The target was a DUF123 domain-containing protein from Bacillaceae. Its binding site combined exposed hydrophobic residues on strands and loops with the charged face of a helix.

Target sequence: MTAEISQNHTLYTIYLDLKHNSTVSVGRLGTFFFEKGTYIYVGSAKKNIKARVNRHRKLEKPKRWHIDYLRQYGEVTKIITYEHTDGESALAEKIRKKTGGINPVKGFGSSDCKCFSHLIFSPCQ

Starting design, a 64-residue minibinder: MLEGLTGEEKAIYLIAQENARKIVEESRRASGNSMTPEEIARHYRYALANEFLKGLLELKRRKQ

This is the structural model for those sequences.
């Protein structure tokens, strides 16, 4: 597992590797098929980003974010924090373009914005 | 591709195709039309699989 974490950052990405195809109920968002492969989740933390990203590594926890429902089906392989950006949505789209990825689930992690999704399915790392 | 599907399953697949096209178009617009043809095709494949599965699960639930 690779980690590049700075405490003064406010945005982060979680790389989750699904070894198998899975059907996952994502809270109130719905039930979705997730193809095996690499998923990248974009989130933010105003305070204590180290604690936030460390929580995303844990399996045993009350589910609060959409990624918590998917976390149980894969392994966290990379965590990166970011010091500035135009926000979660801009970072997510930048990563999607850079990786050649897609957004498999509309509204994933983006319920408070009008963007399509904060979850990327990447064809390669 | 449709061989071996019942009439009900074929109808579900056709609906899934239309739904997948709509999902991909919405994603294209949200990206500012920045998706490549390869990304569009990949998203369609993913969306179609999802929409078909959802339809099959609903059909199975109704028959219970």
């Amino acid at each position: 597992m690779t980690a590049e974490i700075s405490q003064n950052h406010t945005l982060y990405t979680i790389y989750l590797d699904l070894k198998h195809n899975s059907t996952v109920s994502v809270g109130r968002l719905g039930t979705f098929f997730f193809e095996k492969g690499t998923y990248i989740y974009v989130g933010s933390a105003k305070k204590n980003i180290k604690a936030r990203v460390n929580r995303h590594r844990k399996l045993e926890k009350p589910k609060r974010w959409h990624i918590d429902y998917l976390r149980q089906y894969g392994e966290v392989t990379k965590i990166i924090t970011y010091e500035h950006t135009d926000g979660e949505s801009a970072l997510a789209e930048k990563i999607r373009k850079k990786t050649g990825g897609i957004n498999p689930v509309k509204g994933f992690g983006s319920s408070d914005c009008k963007c399509f999704s904060h979850l990327i399915f990447s064809p390669c790392q | 591709m449709l061989e071996g599907l019942t009439g009900e399953e074929k109808a579900i697949y056709l609906i899934a195709q239309e739904n997948a096209r709509k999902i991909v178009e919405e994603s294209r617009r949200a990206s500012g039309n920045s998706m490549t043809p390869e990304e569009i095709a990949r998203h369609y494949r993913y969306a179609l699989a999802n929409e078909f599965l959802k339809g099959l699960l609903e059909l199975k639930r109704r028959k219970q």

On the target, the strand residues F32, F33 and F121 and the loop residues I102, P104 and F116 supplied much of the nonpolar surface, while E35, E93, R96 and K106 supplied charges. The binder met them with two helices and the loop between. All structures and outcomes described here came from prediction, and none was measured.

Round 1 applied E26K+S34T to the starting design. Binder E26, in helix 1, had formed a salt bridge with target K106 and rested against F116, while loop residue S34 had hydrogen-bonded to target E93 and R96. The pair was predicted to be damaging. K26 put a positive charge near K106, and T34 kept only the R96 bond while leaning on target K97. Charge repulsion was a plausible cause, although the two substitutions were not separated.

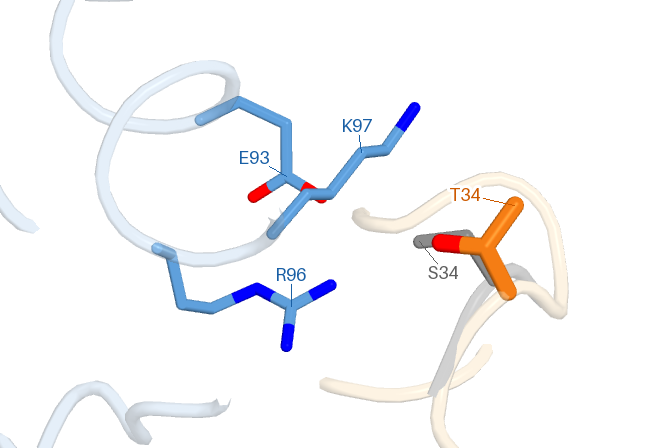
S34T beside target E93, R96 and K97, with the old side chain in gray, the new one in orange and target residues in blue. These views use one predicted model apiece and draw its polar contacts as dashes; the discussion ignores those that don't recur across predictions.

Round 2 tried S31M in helix 1, where the serine had only grazed target E93 and R96. The result was a poorer predicted binder. Methionine lay against target R96 and N103, so contact increased, but this polar patch may have been better suited to a small serine.

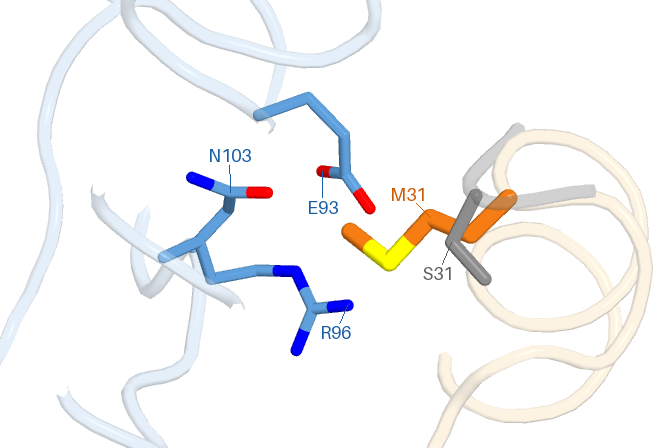
S31M with target E93, R96 and N103.

Round 3 combined M35Q+A49R. Loop residue M35 had brushed target R96 and I102, and A49 in helix 2 had made no consistent contact. The predicted effect was positive, and this variant became the running best. Q35 remained at the fringe of R96, while R49 reached target F33. Arginine's long side chain can cover an aromatic ring, and glutamine suits an exposed loop, so either could have helped.

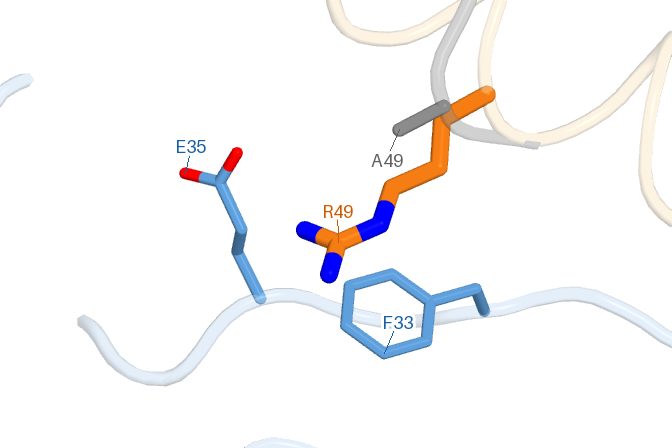
A49R with target F33 and E35.

In round 4, S31T again replaced the serine that lay lightly against target E93 and R96. It was predicted to be damaging. Threonine pressed against E93, but like methionine it added nonpolar bulk beside charged groups, which suggested a preference for a small, polar residue.

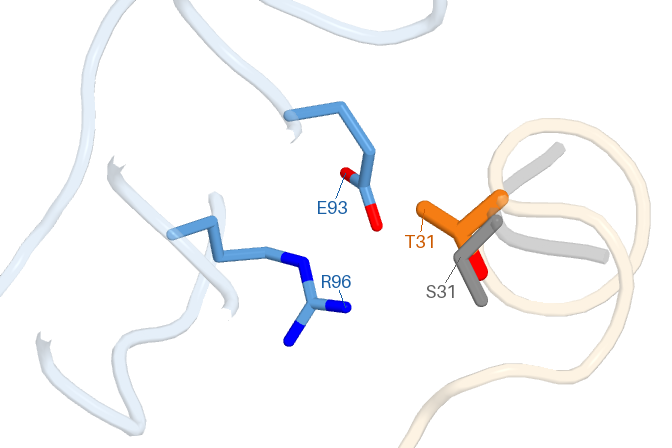
S31T with target E93 and R96.

Round 5 introduced L2P near the binder's N terminus, where leucine had no lasting contact with the target. This gave a better predicted binder and was carried forward. Proline made no steady contact either, so the interface did not explain the gain.

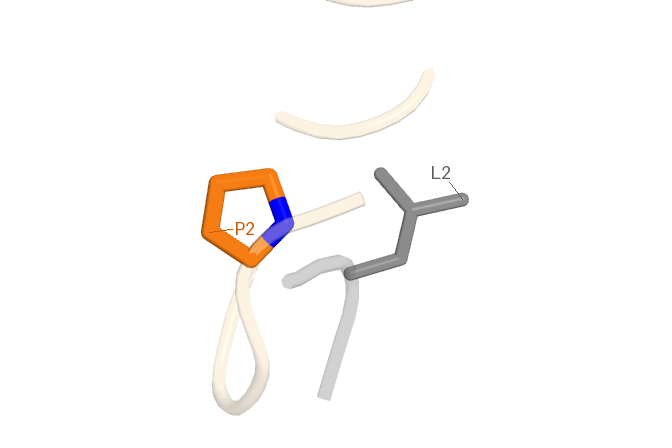
L2P, with the old binder laid onto the new pose and no target residue near enough to draw.

Round 6 made H43W in helix 2. The histidine had sat against target I102 and F116 and hydrogen-bonded to the backbone of N103. The predicted effect was strongly negative. Tryptophan kept that bond and the I102 contact, but lay against target R96 and N103 instead of F116. Its large, rigid ring system probably fitted the space badly.

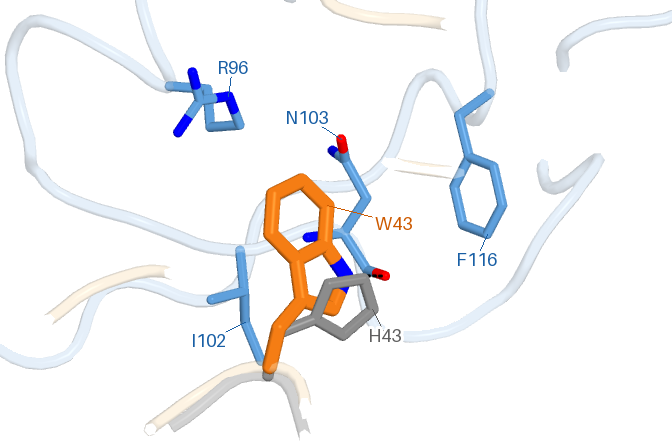
H43W with target R96, I102, N103 and F116.

Round 7 paired H43I+L53V, replacing the same histidine along with a helix 2 leucine that had touched target F32. The variant was a much poorer predicted binder. I43 retained only I102, and V53 touched target F33 instead of F32. Elsewhere, binder A30 replaced E26 against target F116, and binder L57 left target T31. A short, branched residue may have been unable to span the site at position 43, though L53V could have shared the blame.

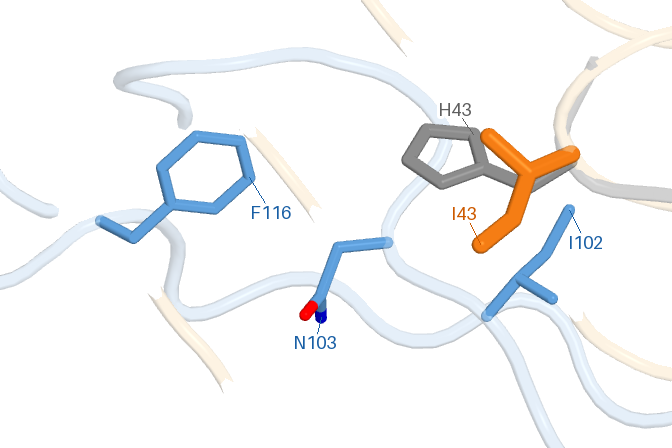
H43I with target I102, N103 and F116.

Round 8 tested H43M, again removing the histidine that touched target I102 and F116 and bonded to N103. The substitution was predicted to be advantageous and joined the running best. Methionine gave up the hydrogen bond but nestled against all three residues. Its flexible, unbranched chain probably followed this surface more closely than the other side chains had.

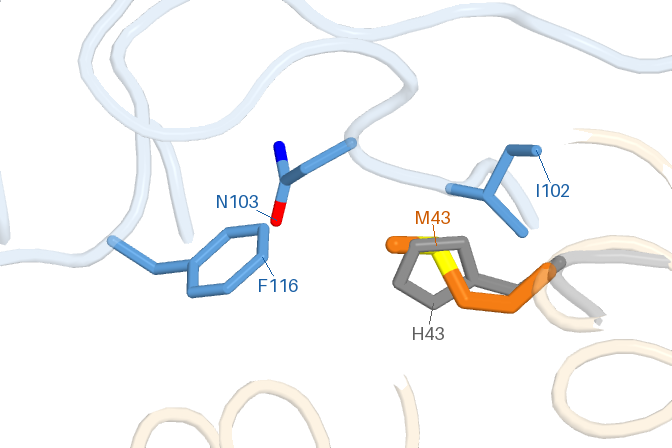
H43M with target I102, N103 and F116.

In round 9, M43F exchanged that methionine, with its contacts to target I102, N103 and F116, for an aromatic ring. This was predicted to be severely damaging. Phenylalanine touched the same residues, although binder R42 lost its contact with I102. Taken together, the variants implied that shape and flexibility mattered more at position 43 than hydrophobicity alone.

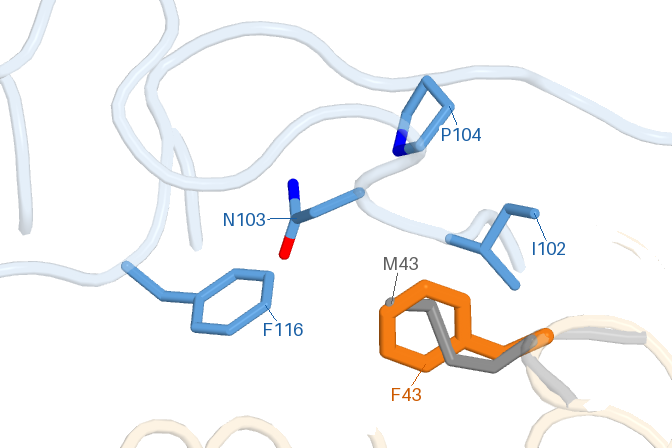
M43F with target I102, N103, P104 and F116.

Round 10 shortened a helix 2 side chain with E39D. The glutamate had formed a salt bridge with target R96 and rested on G100. The predicted effect was negative. Aspartate only skimmed target R96, G100 and I102, and binder S34 lost its hydrogen bond to target E93. The charge was unchanged, so the likely problem was reach.

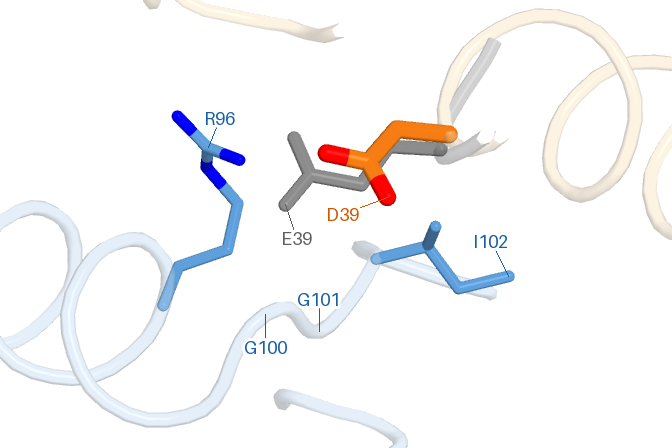
E39D with target R96, G100, G101 and I102.

Round 11 made Q17K+R21K at two helix 1 positions that had no stable contact with the target. The pair was predicted to be tolerated, with little change, and the running best stayed as it was. Neither lysine engaged the target, as might be expected away from the interface.

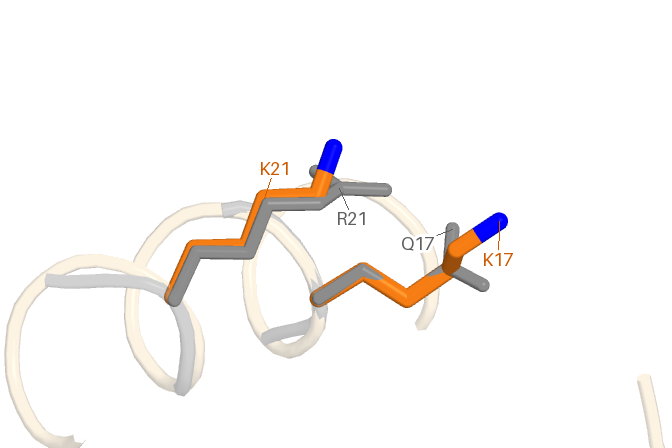
Q17K+R21K, with no target residue near enough to draw.

Round 12 combined A30G+R42F. A30 in helix 1 had been in faint contact with target F116, while R42 in helix 2 had hydrogen-bonded to the backbone of target G100 and lain along I102 and P123. A far poorer predicted binder resulted. G30 stayed marginal, and F42 touched target I102, F121 and P123 but lost the hydrogen bond. Other contacts shifted as well: binder S31, R49 and K54 gained target E93, E35 and F32 respectively, while binder N50 and L53 left F32 and L57 left target T31. Both the missing bond and glycine's tendency to loosen helices may have contributed.

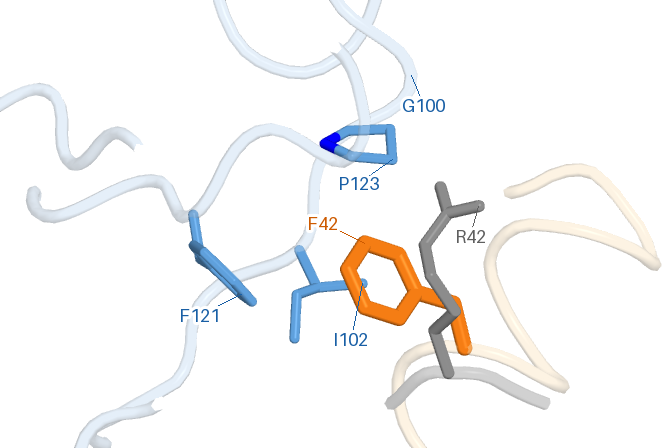
R42F with target G100, I102, F121 and P123.

Round 13 tried E39L, removing the glutamate that paired with target R96. It was predicted to be damaging. Leucine settled against target G100 and I102, but the salt bridge disappeared, as did the hydrogen bonds from binder S34 to target E93 and from binder R42 to G100. Alongside E39D, this suggested that the position needed both length and negative charge.

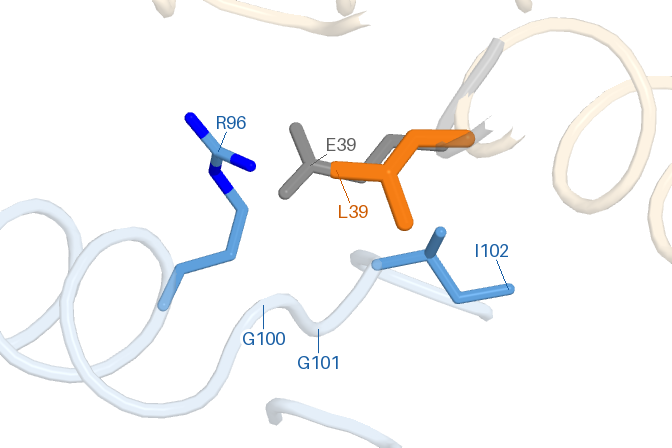
E39L with target R96, G100, G101 and I102.

Round 14 made R42F alone, replacing the arginine that bonded to target G100 and touched I102 and P123. The predicted effect was negative. Phenylalanine again traded the hydrogen bond for contact with target F121. Binder R49 gained a salt bridge with target E35, and binder K54 replaced L53 against target F32. These gains apparently did not make up for the arginine. The loss was smaller than in round 12, implying that A30G had added a cost there.

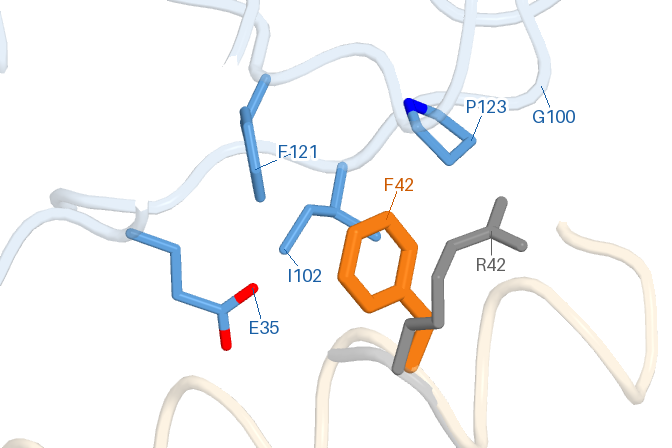
R42F with target E35, G100, I102, F121 and P123.

Round 15 placed Q35W in the connecting loop, where glutamine had scarcely reached target R96. The variant was a poorer predicted binder. Tryptophan covered target R96 and I102, binder S27 gained a hydrogen bond to target N103, and binder S31 moved against target E93. The added contacts did not explain the decline.

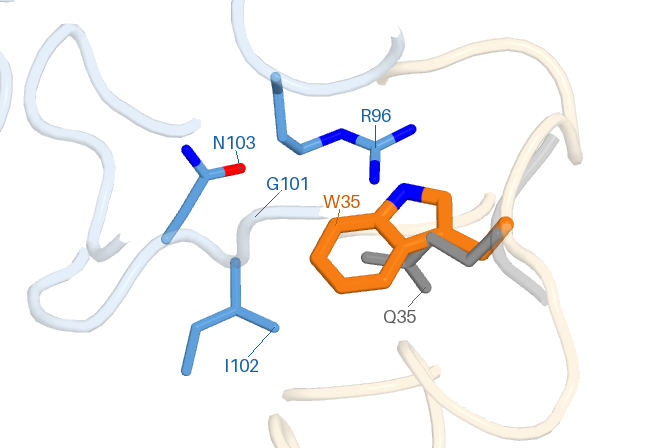
Q35W with target R96, G101, I102 and N103.

Round 16 tested Y46I in helix 2. The tyrosine had hydrogen-bonded to target Y39 and the backbones of F33 and E35, and had lain against E35, I102, P104 and F121. The substitution was predicted to be tolerated, with no clear difference, and was not carried forward. Isoleucine lost the hydrogen bonds but kept I102, P104 and F121. Binder E39 gained contact with I102, while binder N50 and L53 no longer rested on F33. The hydrophobic contacts were therefore probably the main contribution of position 46.

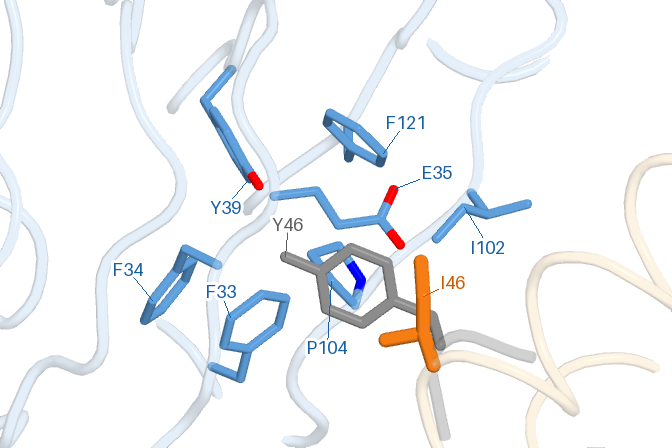
Y46I with target F33, F34, E35, Y39, I102, P104 and F121.

Round 17 made N50I, also in helix 2. The asparagine had lain against target F32 and F33 and hydrogen-bonded to the F33 backbone. The substitution was predicted to be highly damaging. The variant could not be placed reliably on the target, so its contacts were unknown. An isoleucine side chain cannot hydrogen-bond to an exposed strand backbone, and losing that anchor was a plausible cause.

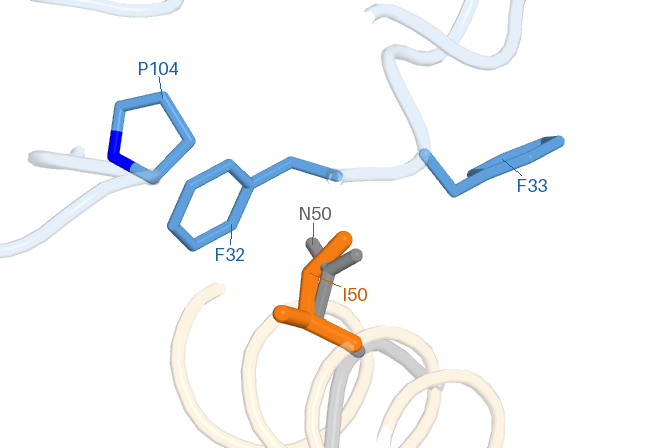
N50I, with the variant laid onto the earlier design's pose beside target F32, F33 and P104.

The overall best design was the one from round 8, carrying L2P+M35Q+H43M+A49R. It was a far better predicted binder than the start, and its interface was modelled with confidence.

Final sequence: MPEGLTGEEKAIYLIAQENARKIVEESRRASGNSQTPEEIARMYRYALRNEFLKGLLELKRRKQ

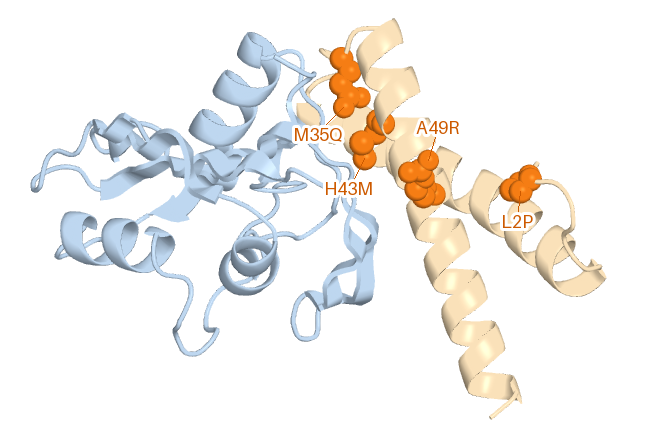
The whole final complex, with the target in pale blue, the binder in pale orange and the side chains that differ from the start as orange spheres.

The predictions favored an interface carried mainly by binder helix 2. Position 43 did best with a flexible methionine against target I102, N103 and F116, and position 46 accepted either tyrosine or isoleucine over target I102, P104 and F121. Around this hydrophobic center, the preferred residues made specific polar contacts: glutamate at 39 with target R96, arginine at 42 with the backbone of target G100, and asparagine at 50 with the backbone of target F33. Paired substitutions gave less direct support for glutamate at 26 facing target K106, serine at 34 facing target E93 and R96, glutamine at 35, and arginine at 49 over target F33.

The predictions disfavored large aromatic residues at binder positions 43 and 35, a larger residue than serine at 31, a shorter acid at 39, and hydrophobic replacements at 39, 42 and 50. Isoleucine at 43, lysine at 26 and glycine at 30 were also suspect, though none was tried alone. In these models, a side chain that fitted the surface and preserved the key polar contacts counted for more than one that simply touched more of the target.